The target is a bacterial Mor transcription activator domain-containing protein.

Target sequence: MDLSHSWGKGYDPVHELMRAIILRAVEDYNSKGELKEEAIEYMNSEEEEYIFSFRAICRRFGFDPDKTRYAIMNAQHRISTRRRAA

Starting antibody Fv, each chain numbered sequentially: VH: EVQLVQSGAEVKKPGSSVKVSCKASGGSISSYAYSWVRQAPGQGLEWMGGIILFLGRTNYAQKFQGRVTITADESTSTAYMELSSLRSEDTAVYYCARSPRIPDLGLHSWGQGTLVTVSS VL: NFMLTQPHSVSESPGKTVTISCTRSSGSIGDLLFYWYQQRPGSAPTTVIYRNNKRPSGVPDRFSGSIDSSSNSASLTISGLKTEDEADYYCQSFDISSLLPVFGGGTKLTVL

In silico complex, binder last:
């Protein structure tokens, strides 16, 4: 899928959504209960064919999914909802 | 399984506005996206607009741009759709629908529908 | 943007299999994700297929979804057709560039 072809310069709503999905997963991971459990399942999934899967988003931004997951799950002093690069 | 409960049926005059509510059962709605979809008598589903809460983004179908306003109140777990300058052709059942969870933006849970009748 | 075209109606006998198509008007279907909604008369829609071929909890496994790149179509297949399957069926996908949903026009399934 070639997303750069479909937009004007300076705006990329699919990438904004991808970032928001990752940041929400970080926030859910730092919460409790069902939200945390679903965030763990999401980040641990091996699925990569779905454009918004954790692995696909990491690849799209040039990050290693396994290193990124590890960083998110071990970032105890990073209590920001902003997405962090691996 | 979330329950989406919409406000009751309304009868409106042309030129007025209607605001339909959609209350979600359970906790936070911040991980979800909502859509508003209407269905005129005997017709198919027509997407009007939606709000992606975890992105903070509202999108409207071009046909409704300028007449529709979609909002949400996270403290009450309620999404709203307001349609202004009503015409007789706006007579329809209005549905809210919600994504199941990030990362899926498809519609999974649907409200029961709200009949809005626009007549003189 | 693109359009999704569905047959206006299909019919089939109980116990048989029916397939409802959803064809993309322009551009390749291969990058899209498809959702299928069932609407029984007088009722709100319900989701029977999400992300091309997955079923929500409670949806019977006789409902299945598929993608066919050669015909540029998504399909909903209902096997072992029951009278309660008589409904309108809508496909939906997204225009990736705008994140806007695109709905098909709907297909009325009659179970004879």
């Amino acid at each position: 899928m070639d997303l750069s072809h479909s937009w004007g310069k300076g705006y990329d709503p699919v990438h904004e959504l991808m970032r928001a999905i990752i940041l929400r997963a970080v926030e859910d991971y730092n919460s409790k209960g069902e939200l945390k459990e679903e965030a763990i399942e999401y980040m641990n999934s091996e699925e990569e064919e779905y454009i918004f899967s954790f692995r696909a988003i990491c690849r799209r931004f040039g990050f290693d999914p396994d290193k990124t997951r590890y960083a998110i799950m071990n970032a105890q002093h990073r209590i920001s909802t902003r997405r962090r690069a691996a | 399984e979330v329950q989406l409960v919409q406000s009751g049926a309304e009868v409106k005059k042309p030129g007025s506005s209607v605001k339909v509510s959609c209350k979600a059962s359970g906790g936070s709605i911040s991980s979800y996206a909502y859509s508003w979809v209407r269905q005129a008598p005997g017709q198919g589903l027509e997407w009007m607009g939606g709000i992606i809460l975890f992105l903070g983004r509202t999108n409207y179908a071009q046909k409704f741009q300028g007449r529709v306003t979609i909002t949400a109140d996270e403290s009450t777990s309620t999404a709203y759709m307001e349609l202004s300058s009503l015409r007789s052709e706006d007579t329809a059942v209005y549905y809210c629908a919600r994504s199941p969870r990030i990362p899926d933006l498809g519609l999974h849970s649907w409200g029961q529908g709200t009949l809005v009748t626009v007549s003189s | 943007n693109f359009m999704l075209t569905q047959p206006h109606s299909v019919s089939e006998s109980p116990g048989k299999t029916v397939t409802i198509s959803c064809t993309r008007s322009s551009g390749s279907i291969g990058d899209l994700l498809f959702y299928w909604y069932q609407q029984r008369p007088g009722s709100a829609p319900t989701t029977v297929i999400y992300r091309n071929n997955k079923r929500p909890s409670g949806v019977p496994d006789r409902f299945s979804g598929s993608i066919d790149s050669s015909s540029n179509s998504a399909s909903l297949t209902i096997s072992g057709l029951k009278t309660e399957d008589e409904a309108d069926y809508y496909c939906q996908s997204f225009d990736i560039s705008s994140l806007l949903p695109v709905f098909g026009g709907g297909t009325k399934l009659t179970v004879l």

All structures and binding outcomes here are computed predictions, with no measurements behind them.

Problem: With the starting antibody as the template, what do heavy S28T, T58A and D104Q with light I96L achieve?

Solution: Predicted binding is about level, so the template stays. Heavy Gln104 and light Leu96 only graze target Tyr50 and Val14, respectively, as their predecessors do. Heavy Thr28 just reaches target Leu35, and heavy position 58 remains uninvolved.

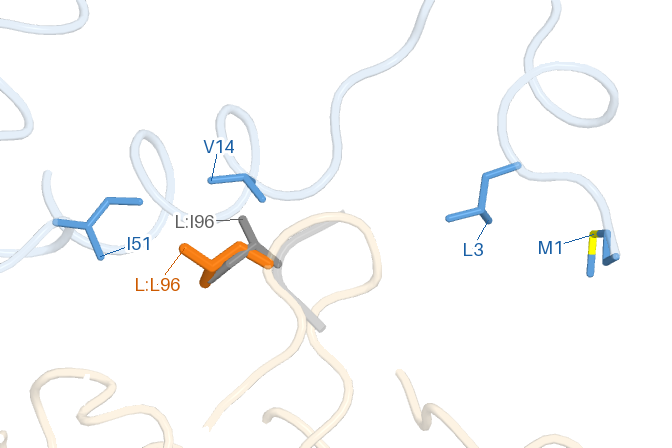
Light I96L near target Val14 and Ile51, with the old side chain gray, the new orange and target residues blue. The close-ups each come from a single predicted structure, whose polar contacts are dashed; some don't hold up in repeat predictions, and the text doesn't count them.

Problem: How do heavy F54H, R101L and I102F with light D31N fare?

Solution: The variant comes out behind in the prediction. Leucine cannot keep heavy Arg101's salt bridge to target Glu38, and histidine may suit target Leu17 and Ile21 less than heavy Phe54 does. No reliable pose is available to check this.

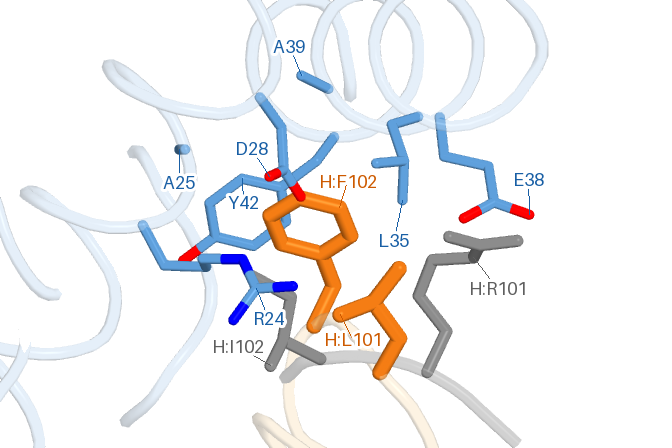
Heavy I102F and R101L near target Arg24, Glu38 and Tyr42.

Problem: What happens with heavy S30Y and P103W?

Solution: The prediction hardly moves, and neither is kept. In CDR-H3, tryptophan retains proline's backbone hydrogen bond to target Tyr50 and its packing against target Ile21 and Tyr42, which may explain the tolerance. Heavy position 30 still only brushes target Arg24.

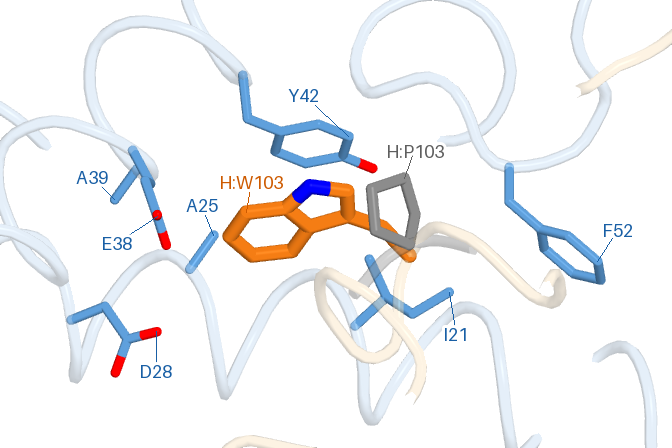
Heavy P103W near target Ile21, Ala25 and Tyr42.

Problem: What follows from heavy F54L, L55S and R101S with light L33H?

Solution: The prediction is roughly a tie, leaving the template unchanged. Heavy Leu54 adds target Ala20 and Arg24 to its contacts, and light His33 adds target Ile51. These gains may offset the lost packing at heavy position 55 and the lost salt bridge to target Glu38.

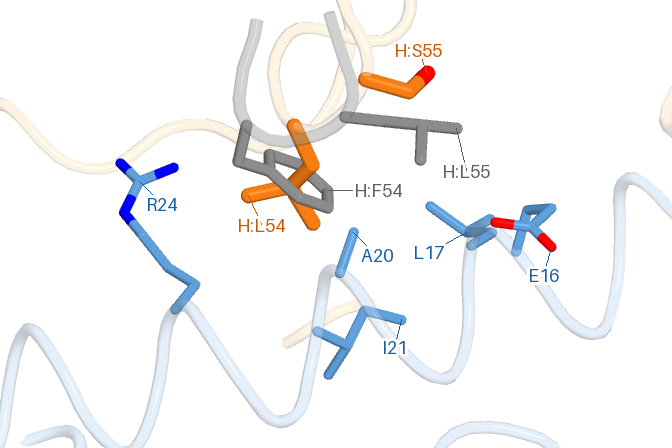
Heavy F54L and L55S near target Leu17, Ala20 and Ile21.

Problem: How do heavy F54L and D104P with light R51N and S97M compare?

Solution: This is a poorer predicted binder, with no dependable pose. Asparagine lacks the charge that pairs light Arg51 with target Glu47, and proline may restrict CDR-H3, but neither effect is isolated.

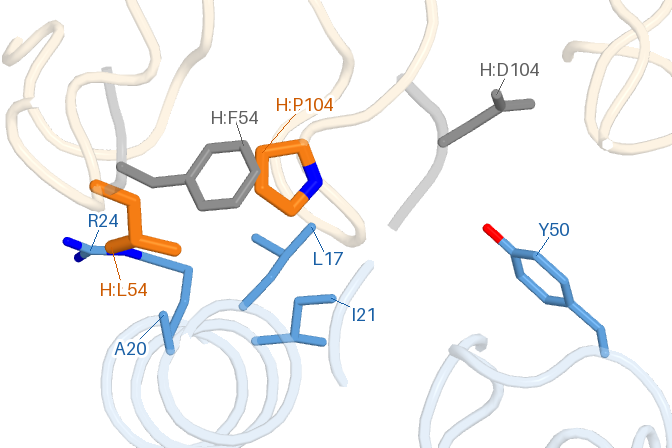
Heavy F54L and D104P near target Leu17, Ile21 and Tyr50.

Problem: What about heavy S31Y, I102H, D104M and L105V?

Solution: The variant falls far behind in the prediction. In the template, heavy Ser31 and Ile102 lie against target Arg24, and heavy Leu105 against target Leu17. The new pose is too uncertain to show what replaces those contacts.

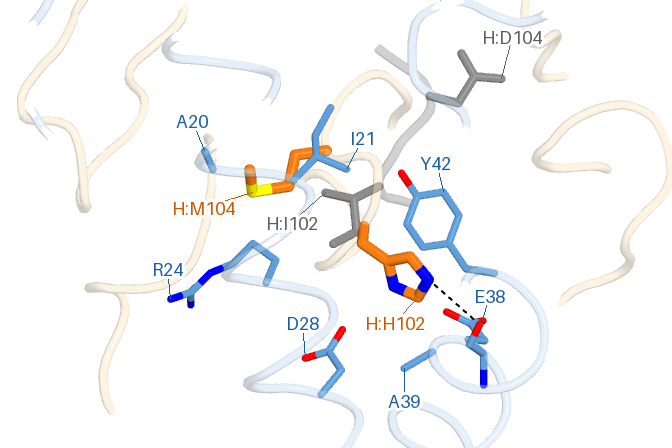
Heavy I102H and D104M near target Ile21, Arg24 and Tyr42.

Problem: Where do heavy F54H, R57W and I102D with light I96A lead?

Solution: They give a much poorer predicted binder, whose placement is unresolved. Heavy Arg57's hydrogen bond to target Tyr11 is at risk, and two hydrophobic side chains facing a target helix turn polar, plausibly weakening the packing.

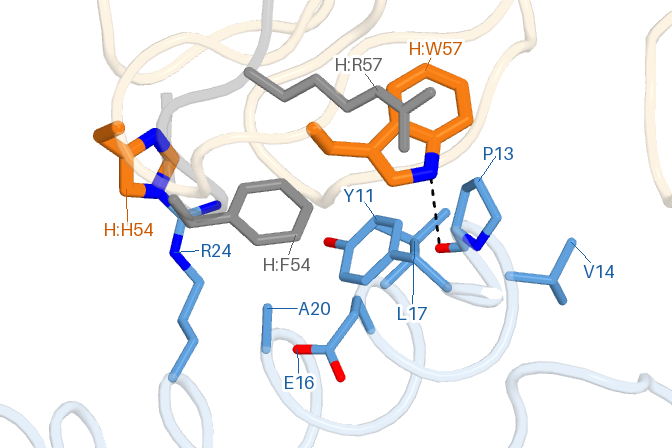
Heavy R57W and F54H near target Tyr11, Leu17 and Ala20.

Problem: What is the effect of heavy S28E, S30D, R101Y and P103Y?

Solution: The prediction puts this variant behind, without a trustworthy pose. The charge pairing with target Glu38 is removed, yet an earlier tie also lacks it, and another tolerates bulk at heavy position 103. The cause remains open.

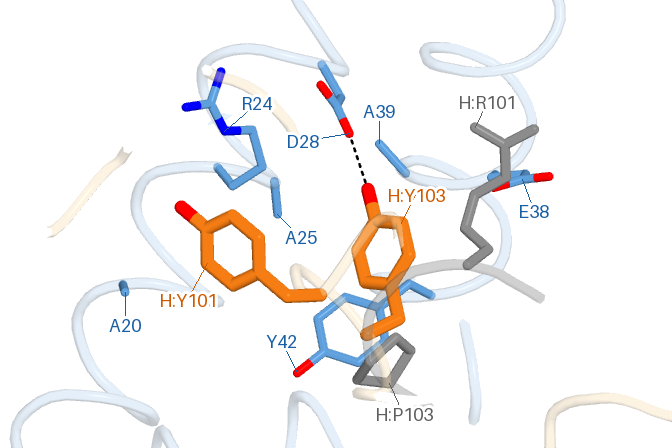
Heavy P103Y and R101Y near target Arg24, Glu38 and Tyr42.

Problem: How do light D31Y and L32I fare?

Solution: The variant comes out ahead in the prediction and becomes the template. Light Asp31 has no lasting contact, whereas tyrosine rests against target Tyr50 and Ile51 and hydrogen-bonds to the backbone of target Glu49 and Ile51. A neutral aromatic probably suits this acidic loop better than a negative charge. Light Ile32 makes no steady contact but could contribute indirectly.

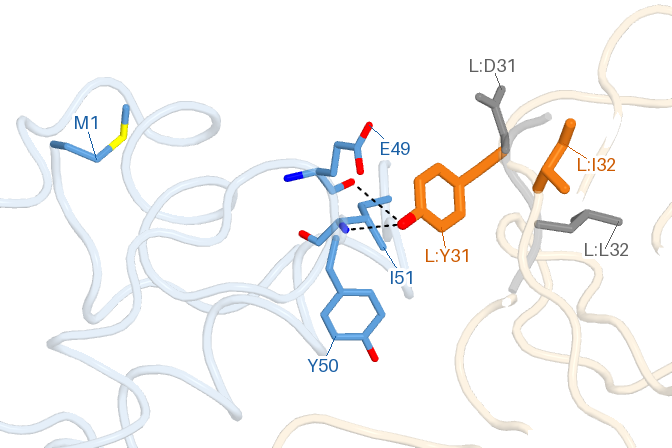
Light D31Y and L32I near target Glu49, Tyr50 and Ile51.

Problem: What happens with heavy G56I and light Y31R?

Solution: Predicted binding is poorer. Arginine merely skims the target loop that tyrosine holds, and heavy position 56 stays out of contact. The pose shifts, losing salt bridges to target Glu38 and Glu47 and the backbone hydrogen bond to target Tyr50.

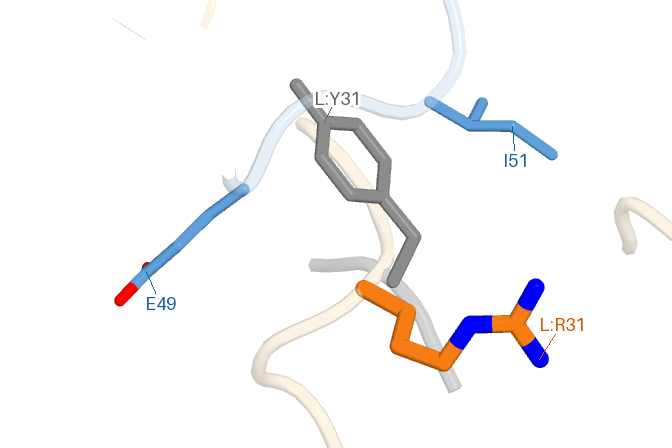
Light Y31R near target Glu49 and Ile51, with the old binder overlaid on the new pose.

Problem: What do heavy L55I and L105I with light Y31D and P101R achieve?

Solution: They come out behind in the prediction. Light Asp31 gives up tyrosine's loop contacts, and both isoleucines lose the leucines' packing against target Leu17, perhaps because they branch closer to the backbone. Light position 101 remains off the interface.

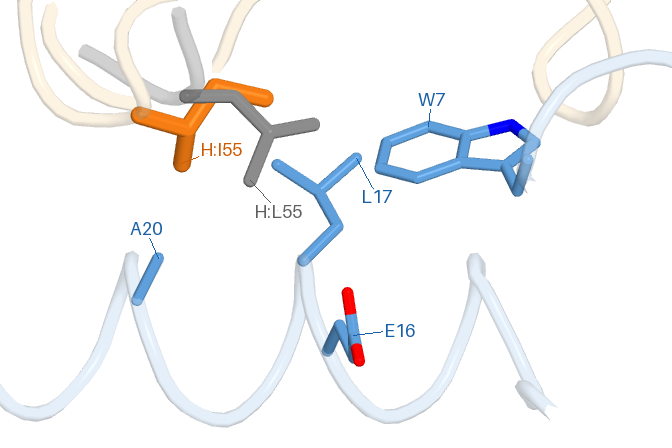
Heavy L55I near target Glu16, Leu17 and Ala20.

Problem: What about heavy P100G, P103G and H108L with light L33Y?

Solution: This far better predicted binder becomes the template. Where light Leu33 only grazes target Tyr50, tyrosine packs against it and hydrogen-bonds to target Glu47. Heavy Gly103 sheds proline's packing but keeps the backbone hydrogen bond, while heavy positions 100 and 108 have no steady contacts. The pose shifts, and heavy Ser31 gains a hydrogen bond to target Asp28 as the salt bridge to target Glu38 disappears. A more flexible CDR-H3 may permit this, though no substitution earns sole credit.

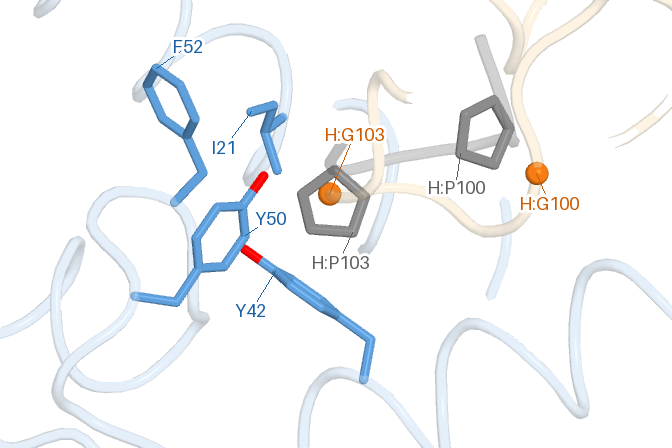
Heavy P103G and P100G near target Ile21, Tyr42, Tyr50 and Phe52.

Problem: How does heavy S31G with light Y33A, R51Y and F94Y compare?

Solution: It lands far behind in the prediction. Heavy position 31 loses its hydrogen bond to target Asp28, light 33 its bond to target Glu47, and light 51 its salt bridge, now to target Glu41. Removing these partners for acidic groups is the likely cost.

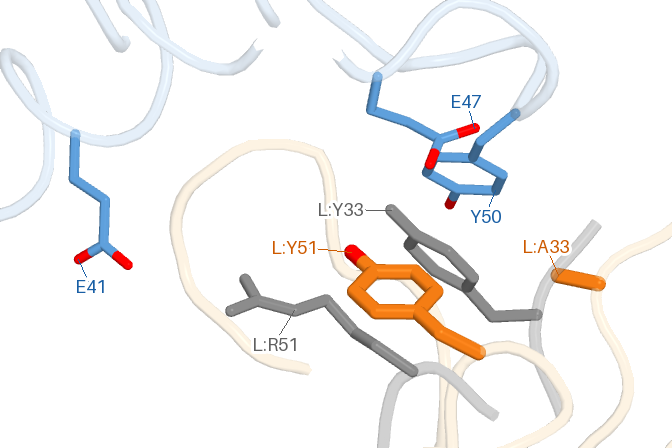
Light Y33A and R51Y near target Glu41, Glu47 and Tyr50.

Problem: What follows from heavy S30D, S31R, L55P and I102R?

Solution: The result is a poorer predicted binder, despite new salt bridges to target Arg24, Asp28 and Glu38. Heavy Arg102 abandons isoleucine's packing against target Ile21, Arg24 and Ala25, while heavy Arg31 brings a like charge beside target Arg24. The added ion pairs apparently fail to compensate.

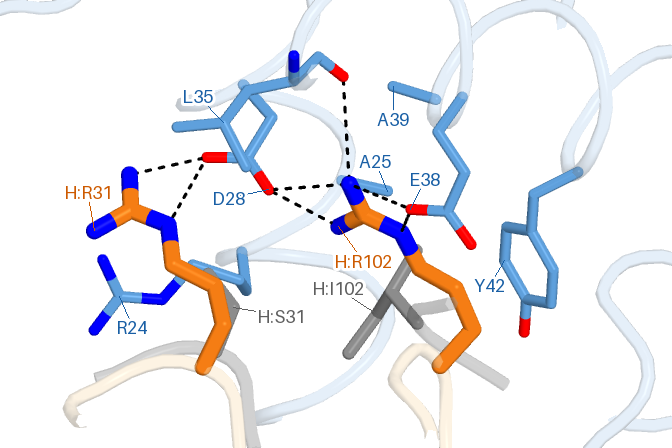
Heavy I102R and S31R near target Arg24, Asp28 and Glu38.

Problem: Where do heavy L55I and L105E with light Y31D and Y33L lead?

Solution: The prediction places the variant far behind. Replacing the light tyrosines removes hydrogen bonds to target Ile51 and Glu47, and heavy Ile55 scarcely reaches target Leu17 and Ala20. Heavy Glu105 still meets target Phe52, probably a poor neighbour for a carboxylate.

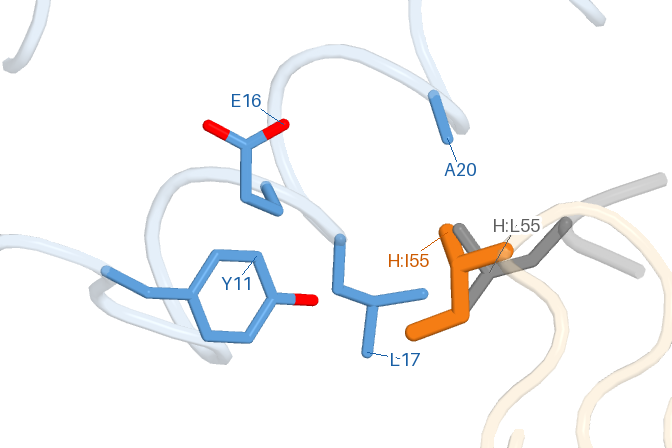
Heavy L55I near target Glu16, Leu17 and Ala20.

Problem: What is the effect of heavy G103A with light Y31D?

Solution: Predicted binding is much poorer. The local contacts do not explain it: both positions keep their backbone hydrogen bonds, and alanine adds packing against target Ile21, Tyr42 and Phe52. Heavy Arg101's lost salt bridge to target Glu41, or aspartate's charge near the acidic loop, may matter.

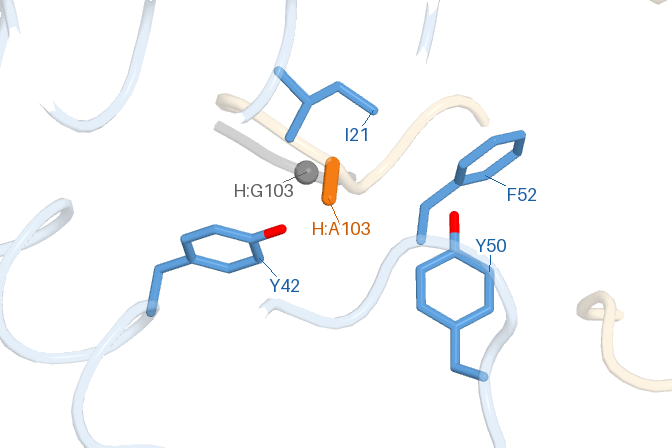
Heavy G103A near target Ile21, Tyr42 and Phe52.

Problem: How do heavy Y32V, I52L and I102V with light G30R fare?

Solution: They come out far behind in the prediction. The heavy substitutions lose packing against target Leu35, Leu17 and Ile21, respectively. Light Arg30 gains a salt bridge to target Glu49, but the hydrophobic fit seems to count for more.

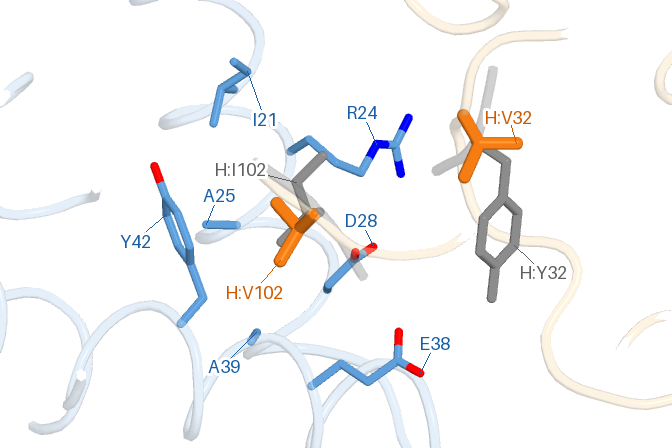
Heavy I102V and Y32V near target Ile21, Arg24 and Tyr42.

The best design carries heavy P100G, P103G and H108L with light D31Y, L32I and L33Y. It is a far better predicted binder than the start, with a confidently modelled interface.

Final sequence: VH: EVQLVQSGAEVKKPGSSVKVSCKASGGSISSYAYSWVRQAPGQGLEWMGGIILFLGRTNYAQKFQGRVTITADESTSTAYMELSSLRSEDTAVYYCARSGRIGDLGLLSWGQGTLVTVSS VL: NFMLTQPHSVSESPGKTVTISCTRSSGSIGYIYFYWYQQRPGSAPTTVIYRNNKRPSGVPDRFSGSIDSSSNSASLTISGLKTEDEADYYCQSFDISSLLPVFGGGTKLTVL

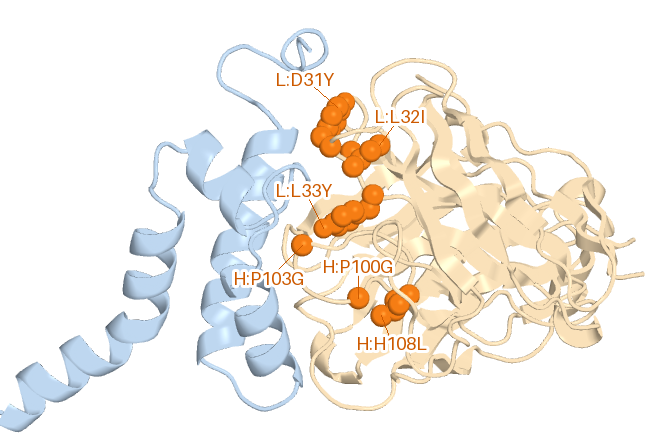
The final complex, with the target pale blue, the binder pale orange and side chains that differ from the start as orange spheres.

The predictions favor hydrophobic cover for the target helix bearing Leu17, Ala20 and Ile21, supplied by heavy Ile52, Phe54, Leu55 and Ile102, with heavy Leu105 and light Ile96 against target Phe52. At the target loop from Glu47 to Ile51, they favor tyrosines at light positions 31 and 33 and a backbone hydrogen bond from heavy Gly103. Polar partners complete the site: heavy Ser31 for target Asp28, heavy Arg57 for target Tyr11, and heavy Arg101 and light Arg51 for target Glu41.

They disfavor charge at light position 31 or heavy positions 102 and 105, and trading hydrophobic packing for extra salt bridges. Because every variant combines substitutions, these preferences at single positions remain inferences.